User: The target is Ferrous iron transport protein A from Pseudomonadota.
Target sequence: MYERRDDFLDPFSLVGLRTGESAHVSEVAGGRAMVQRLAMLGIRPGVLVTLLHGPGRRGAVLRVGGARVALGRGVIEHIKIVPQARSTVQEMAAQ
Starting minibinder: PEEPDFDEIEYDPKTNTFEFIVSFENLEADAIITPSSGGYQFTVNTDGSESFVVMDDGNFSLEDLKELVRLLLETVLEELQ

The two are predicted to dock like this:
Amino acid sequence: MYERRDDFLDPFSLVGLRTGESAHVSEVAGGRAMVQRLAMLGIRPGVLVTLLHGPGRRGAVLRVGGARVALGRGVIEHIKIVPQARSTVQEMAAQ
Amino acid sequence: PEEPDFDEIEYDPKTNTFEFIVSFENLEADAIITPSSGGYQFTVNTDGSESFVVMDDGNFSLEDLKELVRLLLETVLEELQ
């Protein structure tokens, strides 16, 4: 029995996280300079990030390592994450 | 709730760096904009730690910057509670 569809979230995108949730970065897509800039701030594949604020129309704030990083909307759309189980039963039912 | 106030902008032509004070509610932070590969890096120092702002190079606007700084400072205020 499944009661709800989980339509709120894109499990592969940072845009789909909710405030307070964490996920590992799987890929950073985008121009070479942007990828390098994000990597310098610790945003690269394999790293855990936590969503501190947002996401919203104008962007989001992450915790990465010991730093806060505010990201514009055009930036967060290029950051992919490893899907995190929020409800294993719900995710299995959606298959 | 108030908008962040950007004040006392100083430009150093030797380093191509802008420094200014950002005020929001009861927070006051030092901010620096420096050249970076493919654009600019915005660094904000509050509560003894550094925070950063990253914007899409093709969509750099003052209003977008102010809103991101607002989100950042709201986050700082929440964490200081």

Reply: All structures and changes in binding described here are predicted, not measured.

User: What do Glu50Trp and Met55Ala do to the starting binder?

Reply: The pair is predicted to be very harmful. Glu50 originally grazes target Ala67 and Arg68, and Met55, on the same binder strand, grazes target Met34, Arg37 and Val75. The new design cannot be placed reliably, so contacts do not explain the drop.

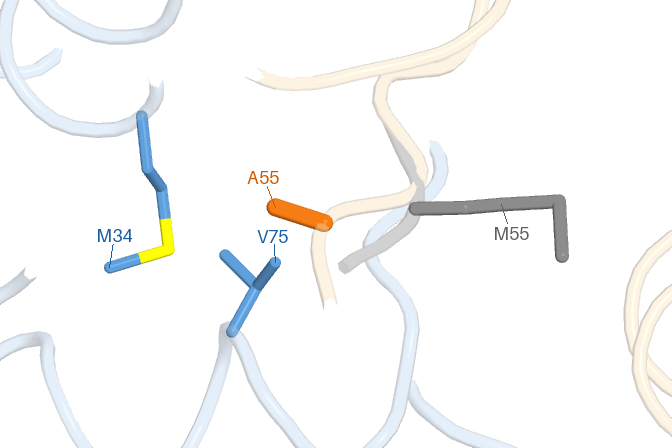
Met55Ala with target Met34 and Val75, showing the old side chain in gray, the new in orange and target residues in blue. Only one of the repeated predictions is pictured each time, with dashes for its possible hydrogen bonds; the discussion ignores those that don't recur across predictions.

User: What about Val54Ala with Glu74Arg?

Reply: This design scores below the start. Ala54 keeps the strand's backbone hydrogen bonds to target Ala70 and Gly72 but loses valine's packing against target Met34, Leu38, Leu71 and Val75. Helix position 74 only brushes target His53 either way, so an underfilled hydrophobic patch is the likelier cause.

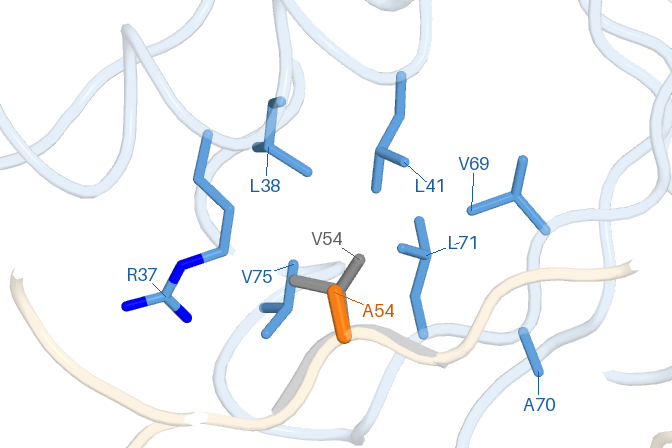
Val54Ala with target residues including Leu38, Leu71 and Val75.

User: And Glu50Tyr with Asp56Thr?

Reply: It is predicted to bind far worse than the start. Both original strand residues make only glancing contacts, Glu50 with target Ala67 and Arg68, and Asp56 with target Met34, Gly74 and Val75. No dependable complex emerges, leaving the cause open.

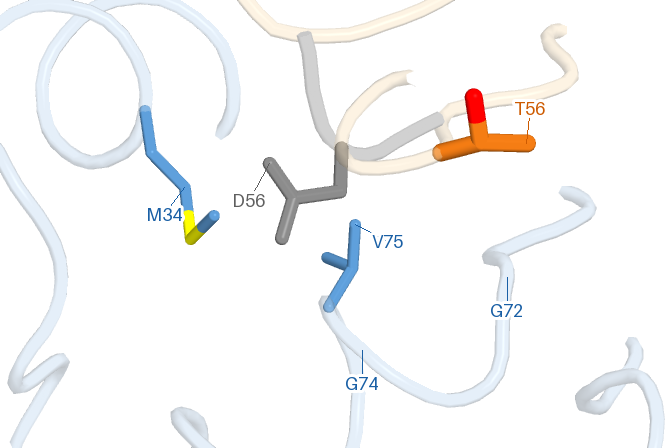
Asp56Thr with target Met34, Gly72, Gly74 and Val75.

User: How do Gly39Leu and Phe52Gly fare?

Reply: Together they score below the start. Leu39, on another strand, reaches target Leu41. Gly52, however, gives up phenylalanine's packing with target Leu41, Ala67 and Val69, along with backbone bonds to target Arg68 and Ala70. Flexible glycine probably both uncovers the hydrophobic surface and loosens the strand pairing.

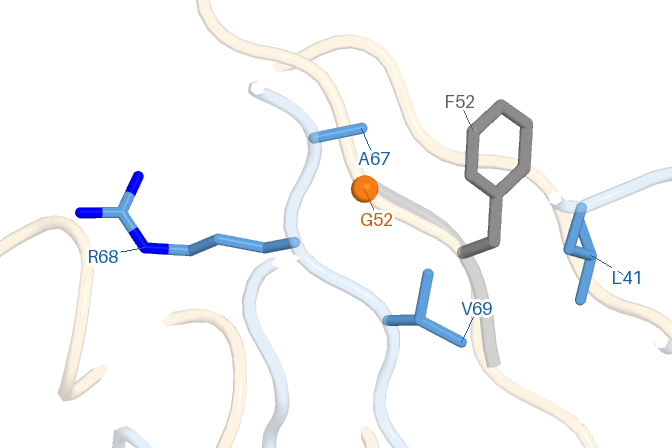
Phe52Gly with target Leu41, Ala67, Arg68 and Val69.

User: What happens with Met55Ile and Glu79Gln?

Reply: The design scores far below the start. Ile55 takes up the backbone bonds to target Ala70 and Gly72 that Val54 makes in the start, while binder Val53 replaces Phe52 against target Leu41. This suggests that the strand slips by one residue. In the helix, neutral Gln79 trades salt bridges with target Arg63 and Arg68 for a hydrogen bond to the latter. Either change could be costly.

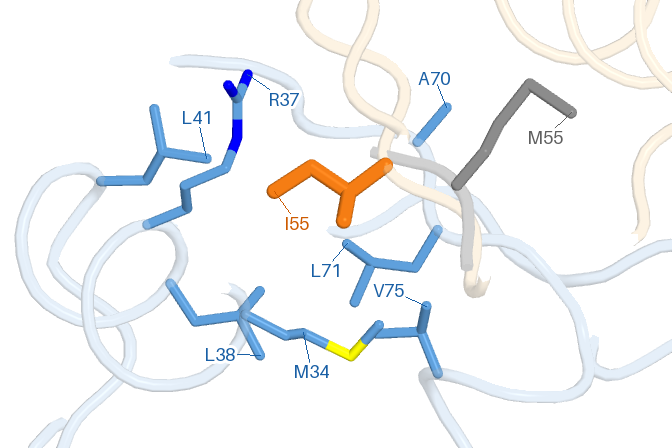
Met55Ile with target residues including Leu38, Leu41, Leu71 and Val75.

User: What about Val53Gly with Leu71Met?

Reply: This design is predicted to bind better than the start and becomes the current lead. Met71 keeps the helix's contact with target His53 and adds target Ala60, plausibly through its longer, flexible side chain. Strand position 53 only skims target Ala70 before and after. Binder Gln41 gains a hydrogen bond to target Arg37, and Asp56 settles against target Gly74. Neither replacement can be credited alone.

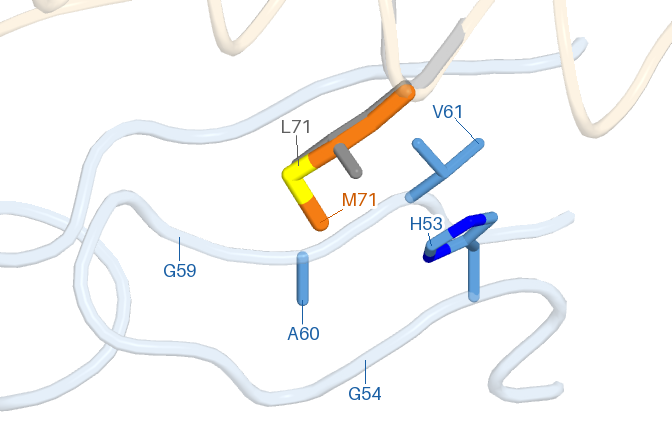
Leu71Met with target residues including His53, Ala60 and Val61.

User: And Asp64Phe with Glu79Ala?

Reply: These helix replacements are predicted to be harmful to the current lead. Phe64 still lies against target Arg58 but cannot form aspartate's salt bridge, and Ala79 loses the bridges to target Arg63 and Arg68. Removing negative charge opposite these arginines probably explains the decline.

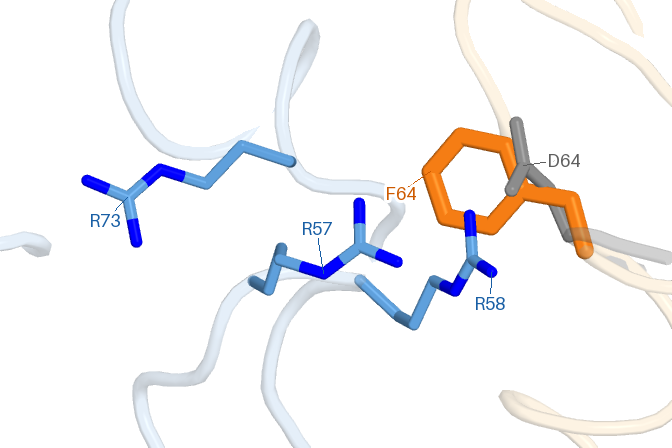
Asp64Phe with target Arg57, Arg58 and Arg73.

User: How do Gly39Glu and Phe52Leu compare?

Reply: They score far below the current lead, even though Glu39 adds a salt bridge to target Arg37. Leu52 rests against target Arg68, without phenylalanine's backbone bonds or its contacts with target Leu41 and Ala67. Being hydrophobic seems insufficient here, and the ring's size and shape may matter.

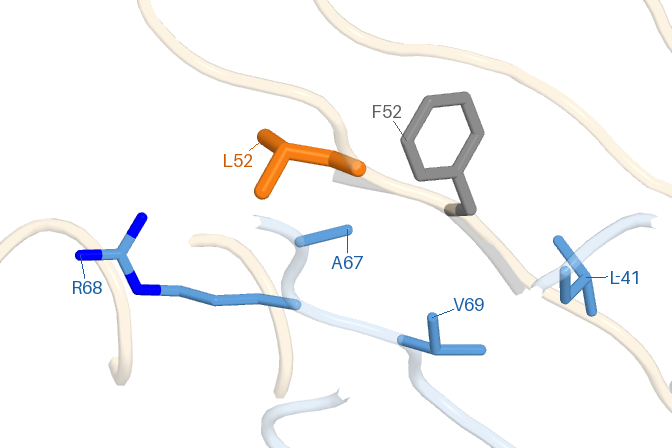
Phe52Leu with target Leu41, Ala67, Arg68 and Val69.

User: What do Gly39Leu and Ser51Glu do?

Reply: The pair is predicted to be helpful, and this design becomes the current lead. Leu39 covers target Ala33 and Met34, where glycine has no lasting contact. On the pairing strand, Glu51 turns serine's hydrogen bond with target Arg68 into a salt bridge. Both suit their partners chemically and may contribute, although binder Phe52 loses its backbone bond to target Arg68. Leucine's earlier appearance beside Gly52 shows why one pairing cannot settle a replacement's worth.

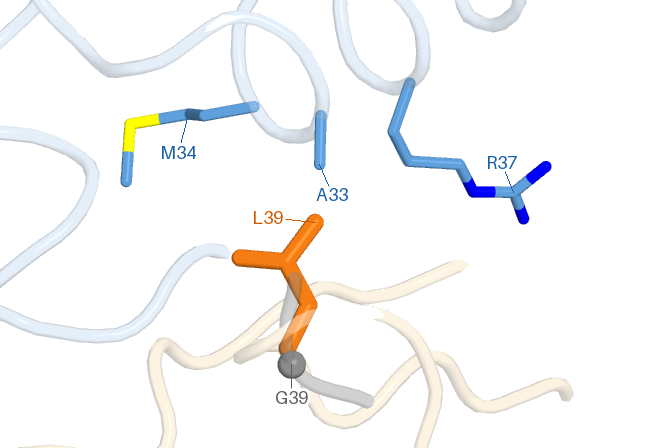
Gly39Leu with target Ala33, Met34 and Arg37.

User: What about Asp47Pro with Leu72Val?

Reply: It is predicted to bind much worse than the current lead. Leu72 in the helix sits against target Val61 and Ala70, which the shorter valine hardly reaches, and binder Glu63 and Asp64 lose their salt bridges to target Arg58. Loop position 47 has no stable target contact either way, though proline could strain the backbone.

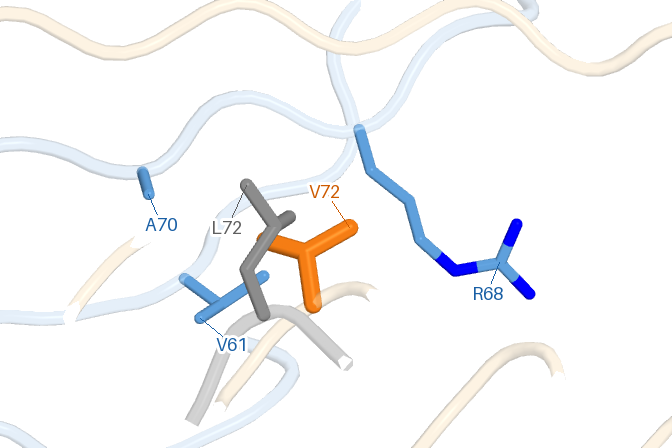
Leu72Val with target Val61, Arg68 and Ala70.

User: And Asp56Gln with Glu67Arg?

Reply: This scores below the current lead. Position 56 touches target Gly74 with either side chain. Arg67 stays against target Arg58 but now brings positive charge close to it and to target Arg57, while binder Glu63 and Asp64 lose their salt bridges. Repulsion along the helix is the likely explanation.

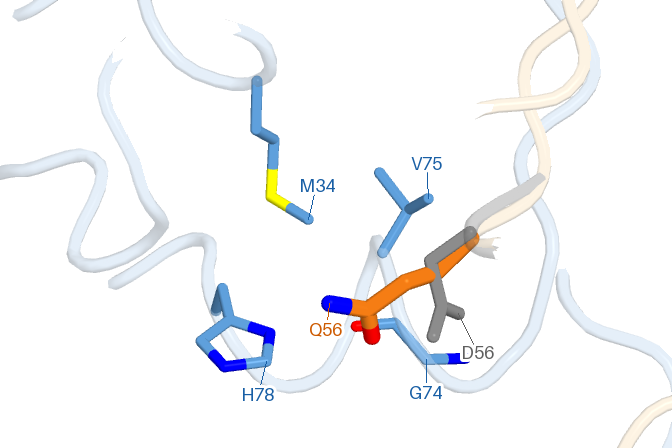
Asp56Gln with target Met34, Gly74, Val75 and His78.

User: How do Glu51Lys and Val54Ile fare?

Reply: They are predicted to be very harmful to the current lead. The binder shifts on the target. Lys51 makes a backbone bond to target Arg68 but loses the salt bridge. Ile54 loses valine's packing with target Arg37 and Leu71 and its backbone bonds to target Ala70 and Gly72. Reversed charge, added bulk or both may displace the strand.

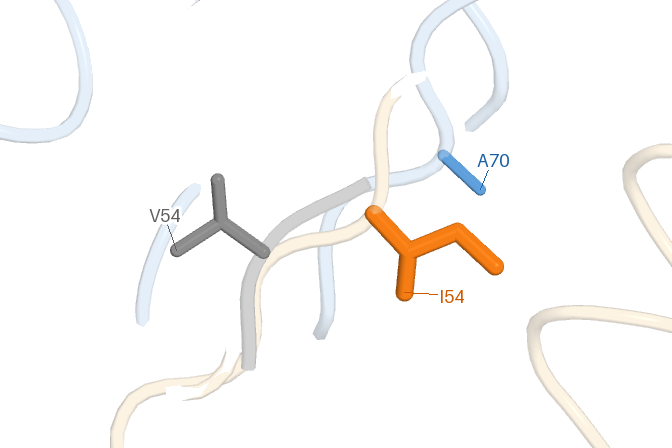
Val54Ile with target Ala70, the old binder overlaid on the new pose.

User: What happens with Phe42Met and Ser49Ile?

Reply: The design scores far below the current lead. Strand residue Phe42 leans on target Ala70 and loop residue Ser49 brushes target Arg68, whereas neither replacement holds a contact. Binder Thr75 also loses its hydrogen bond to target His53. The ring may help brace the interface, but its role is not isolated.

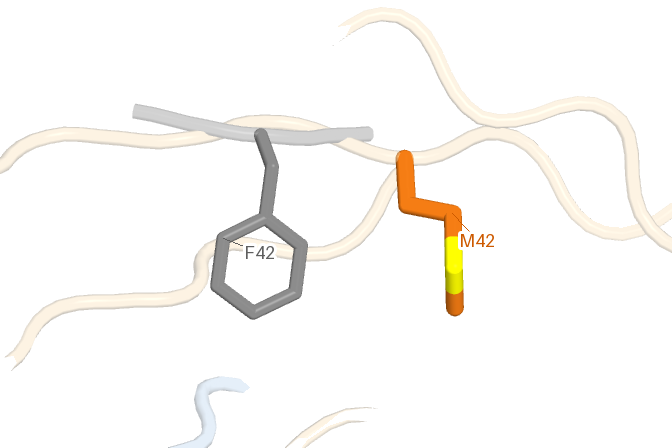
Phe42Met, with the old binder overlaid on the new pose.

User: What about Gly48Lys with Glu51Lys?

Reply: This is predicted to bind far worse than the current lead. Loop position 48 makes no persistent contact before or after. Lys51 remains against target Arg68 without glutamate's salt bridge. Both designs carrying Lys51 fall sharply, which suggests that positive charge is unsuitable here, though each has another replacement.

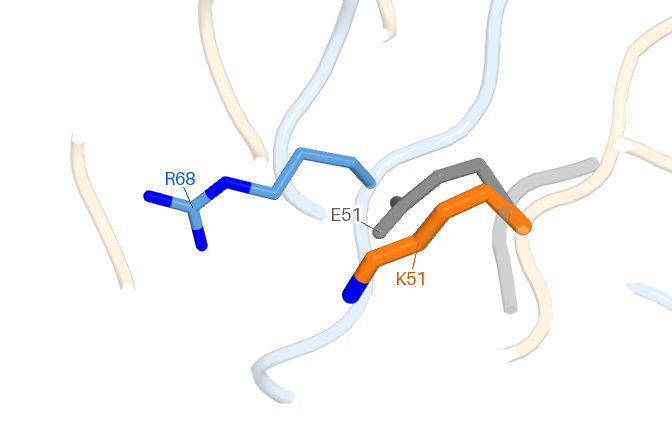
Glu51Lys with target Arg68.

User: And Phe52Asp with Met71Tyr?

Reply: The combination is predicted to be very harmful to the current lead. Asp52 gains a salt bridge to target Arg68 but gives up packing with target Leu41 and the backbone bond to target Ala70. Tyr71 keeps target His53 and exchanges target Ala60 for Val61. The new charge pair apparently cannot make up for the phenylalanine, though bulky tyrosine may also disturb the helix.

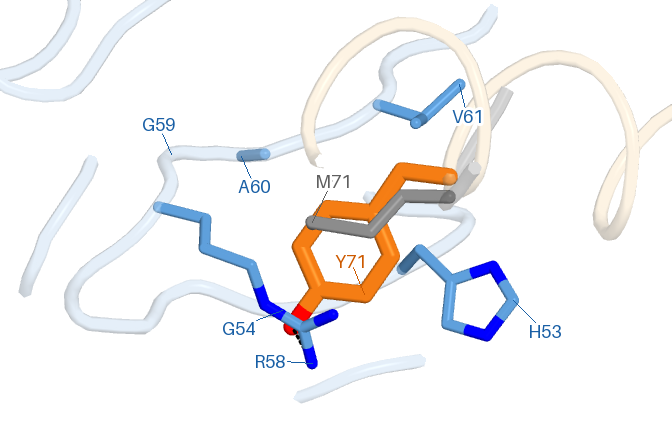
Met71Tyr with target residues including His53, Ala60 and Val61.

User: How do Leu39Gln and Leu68Met compare?

Reply: They score far below the current lead. Polar Gln39 leaves target Ala33 and Met34 and only grazes target Arg37. In the helix, Met68 keeps target Leu71 but moves from target Gly59 to Ala70 and Gly72. Binder Gln41 also loses its hydrogen bond to target Arg37. Lost hydrophobic cover and altered helix seating are both plausible causes.

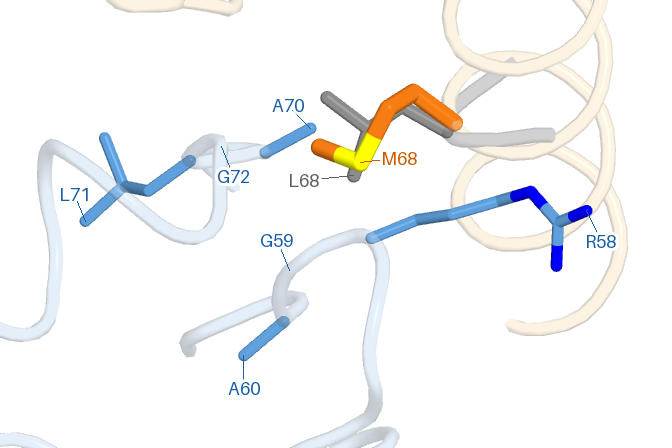
Leu68Met with target residues including Gly59, Ala70, Leu71 and Gly72.

User: Which design is best overall?

Reply: The current lead, carrying Gly39Leu, Ser51Glu, Val53Gly and Leu71Met, is predicted to bind far better than the start, with a confidently modelled interface.
Final sequence: PEEPDFDEIEYDPKTNTFEFIVSFENLEADAIITPSSGLYQFTVNTDGSEEFGVMDDGNFSLEDLKELVRMLLETVLEELQ

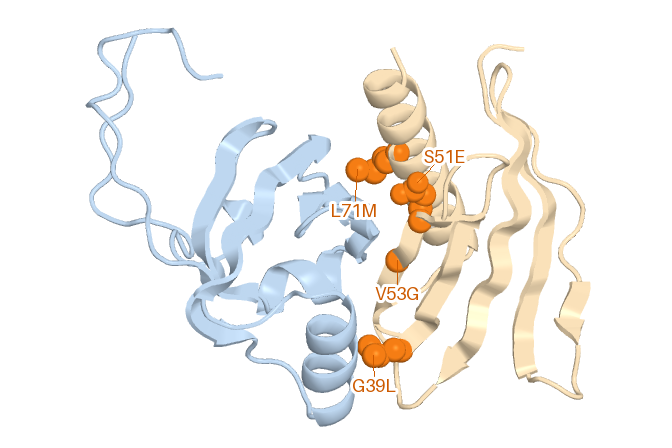
The final complex, with the target pale blue, the binder pale orange and side chains that differ from the start as orange spheres.

User: What does this target want from a binder?

Reply: The predictions favor a strand whose backbone pairs with target Ala70 and Gly72, with aromatic Phe52 against target Leu41 and compact Val54 against target Leu71. Around it they favor nonpolar packing: Leu39 on target Ala33 and Met34, Phe42 and Leu72 on target Ala70, Leu68 on target Gly59 and Leu71, and Met71 on target His53 and Ala60. They also favor acids facing the target's arginines, with binder Glu51 at Arg68, Glu79 at Arg63 and Arg68, and Glu63 and Asp64 at Arg58.

Because the replacements come in pairs, lessons about single positions are inferences. Still, the predictions argue against removing the ring at binder position 52, resizing Val54, shortening Leu72, making position 39 polar, neutralizing the helix's bridging acids or placing positive charge at positions 51 and 67.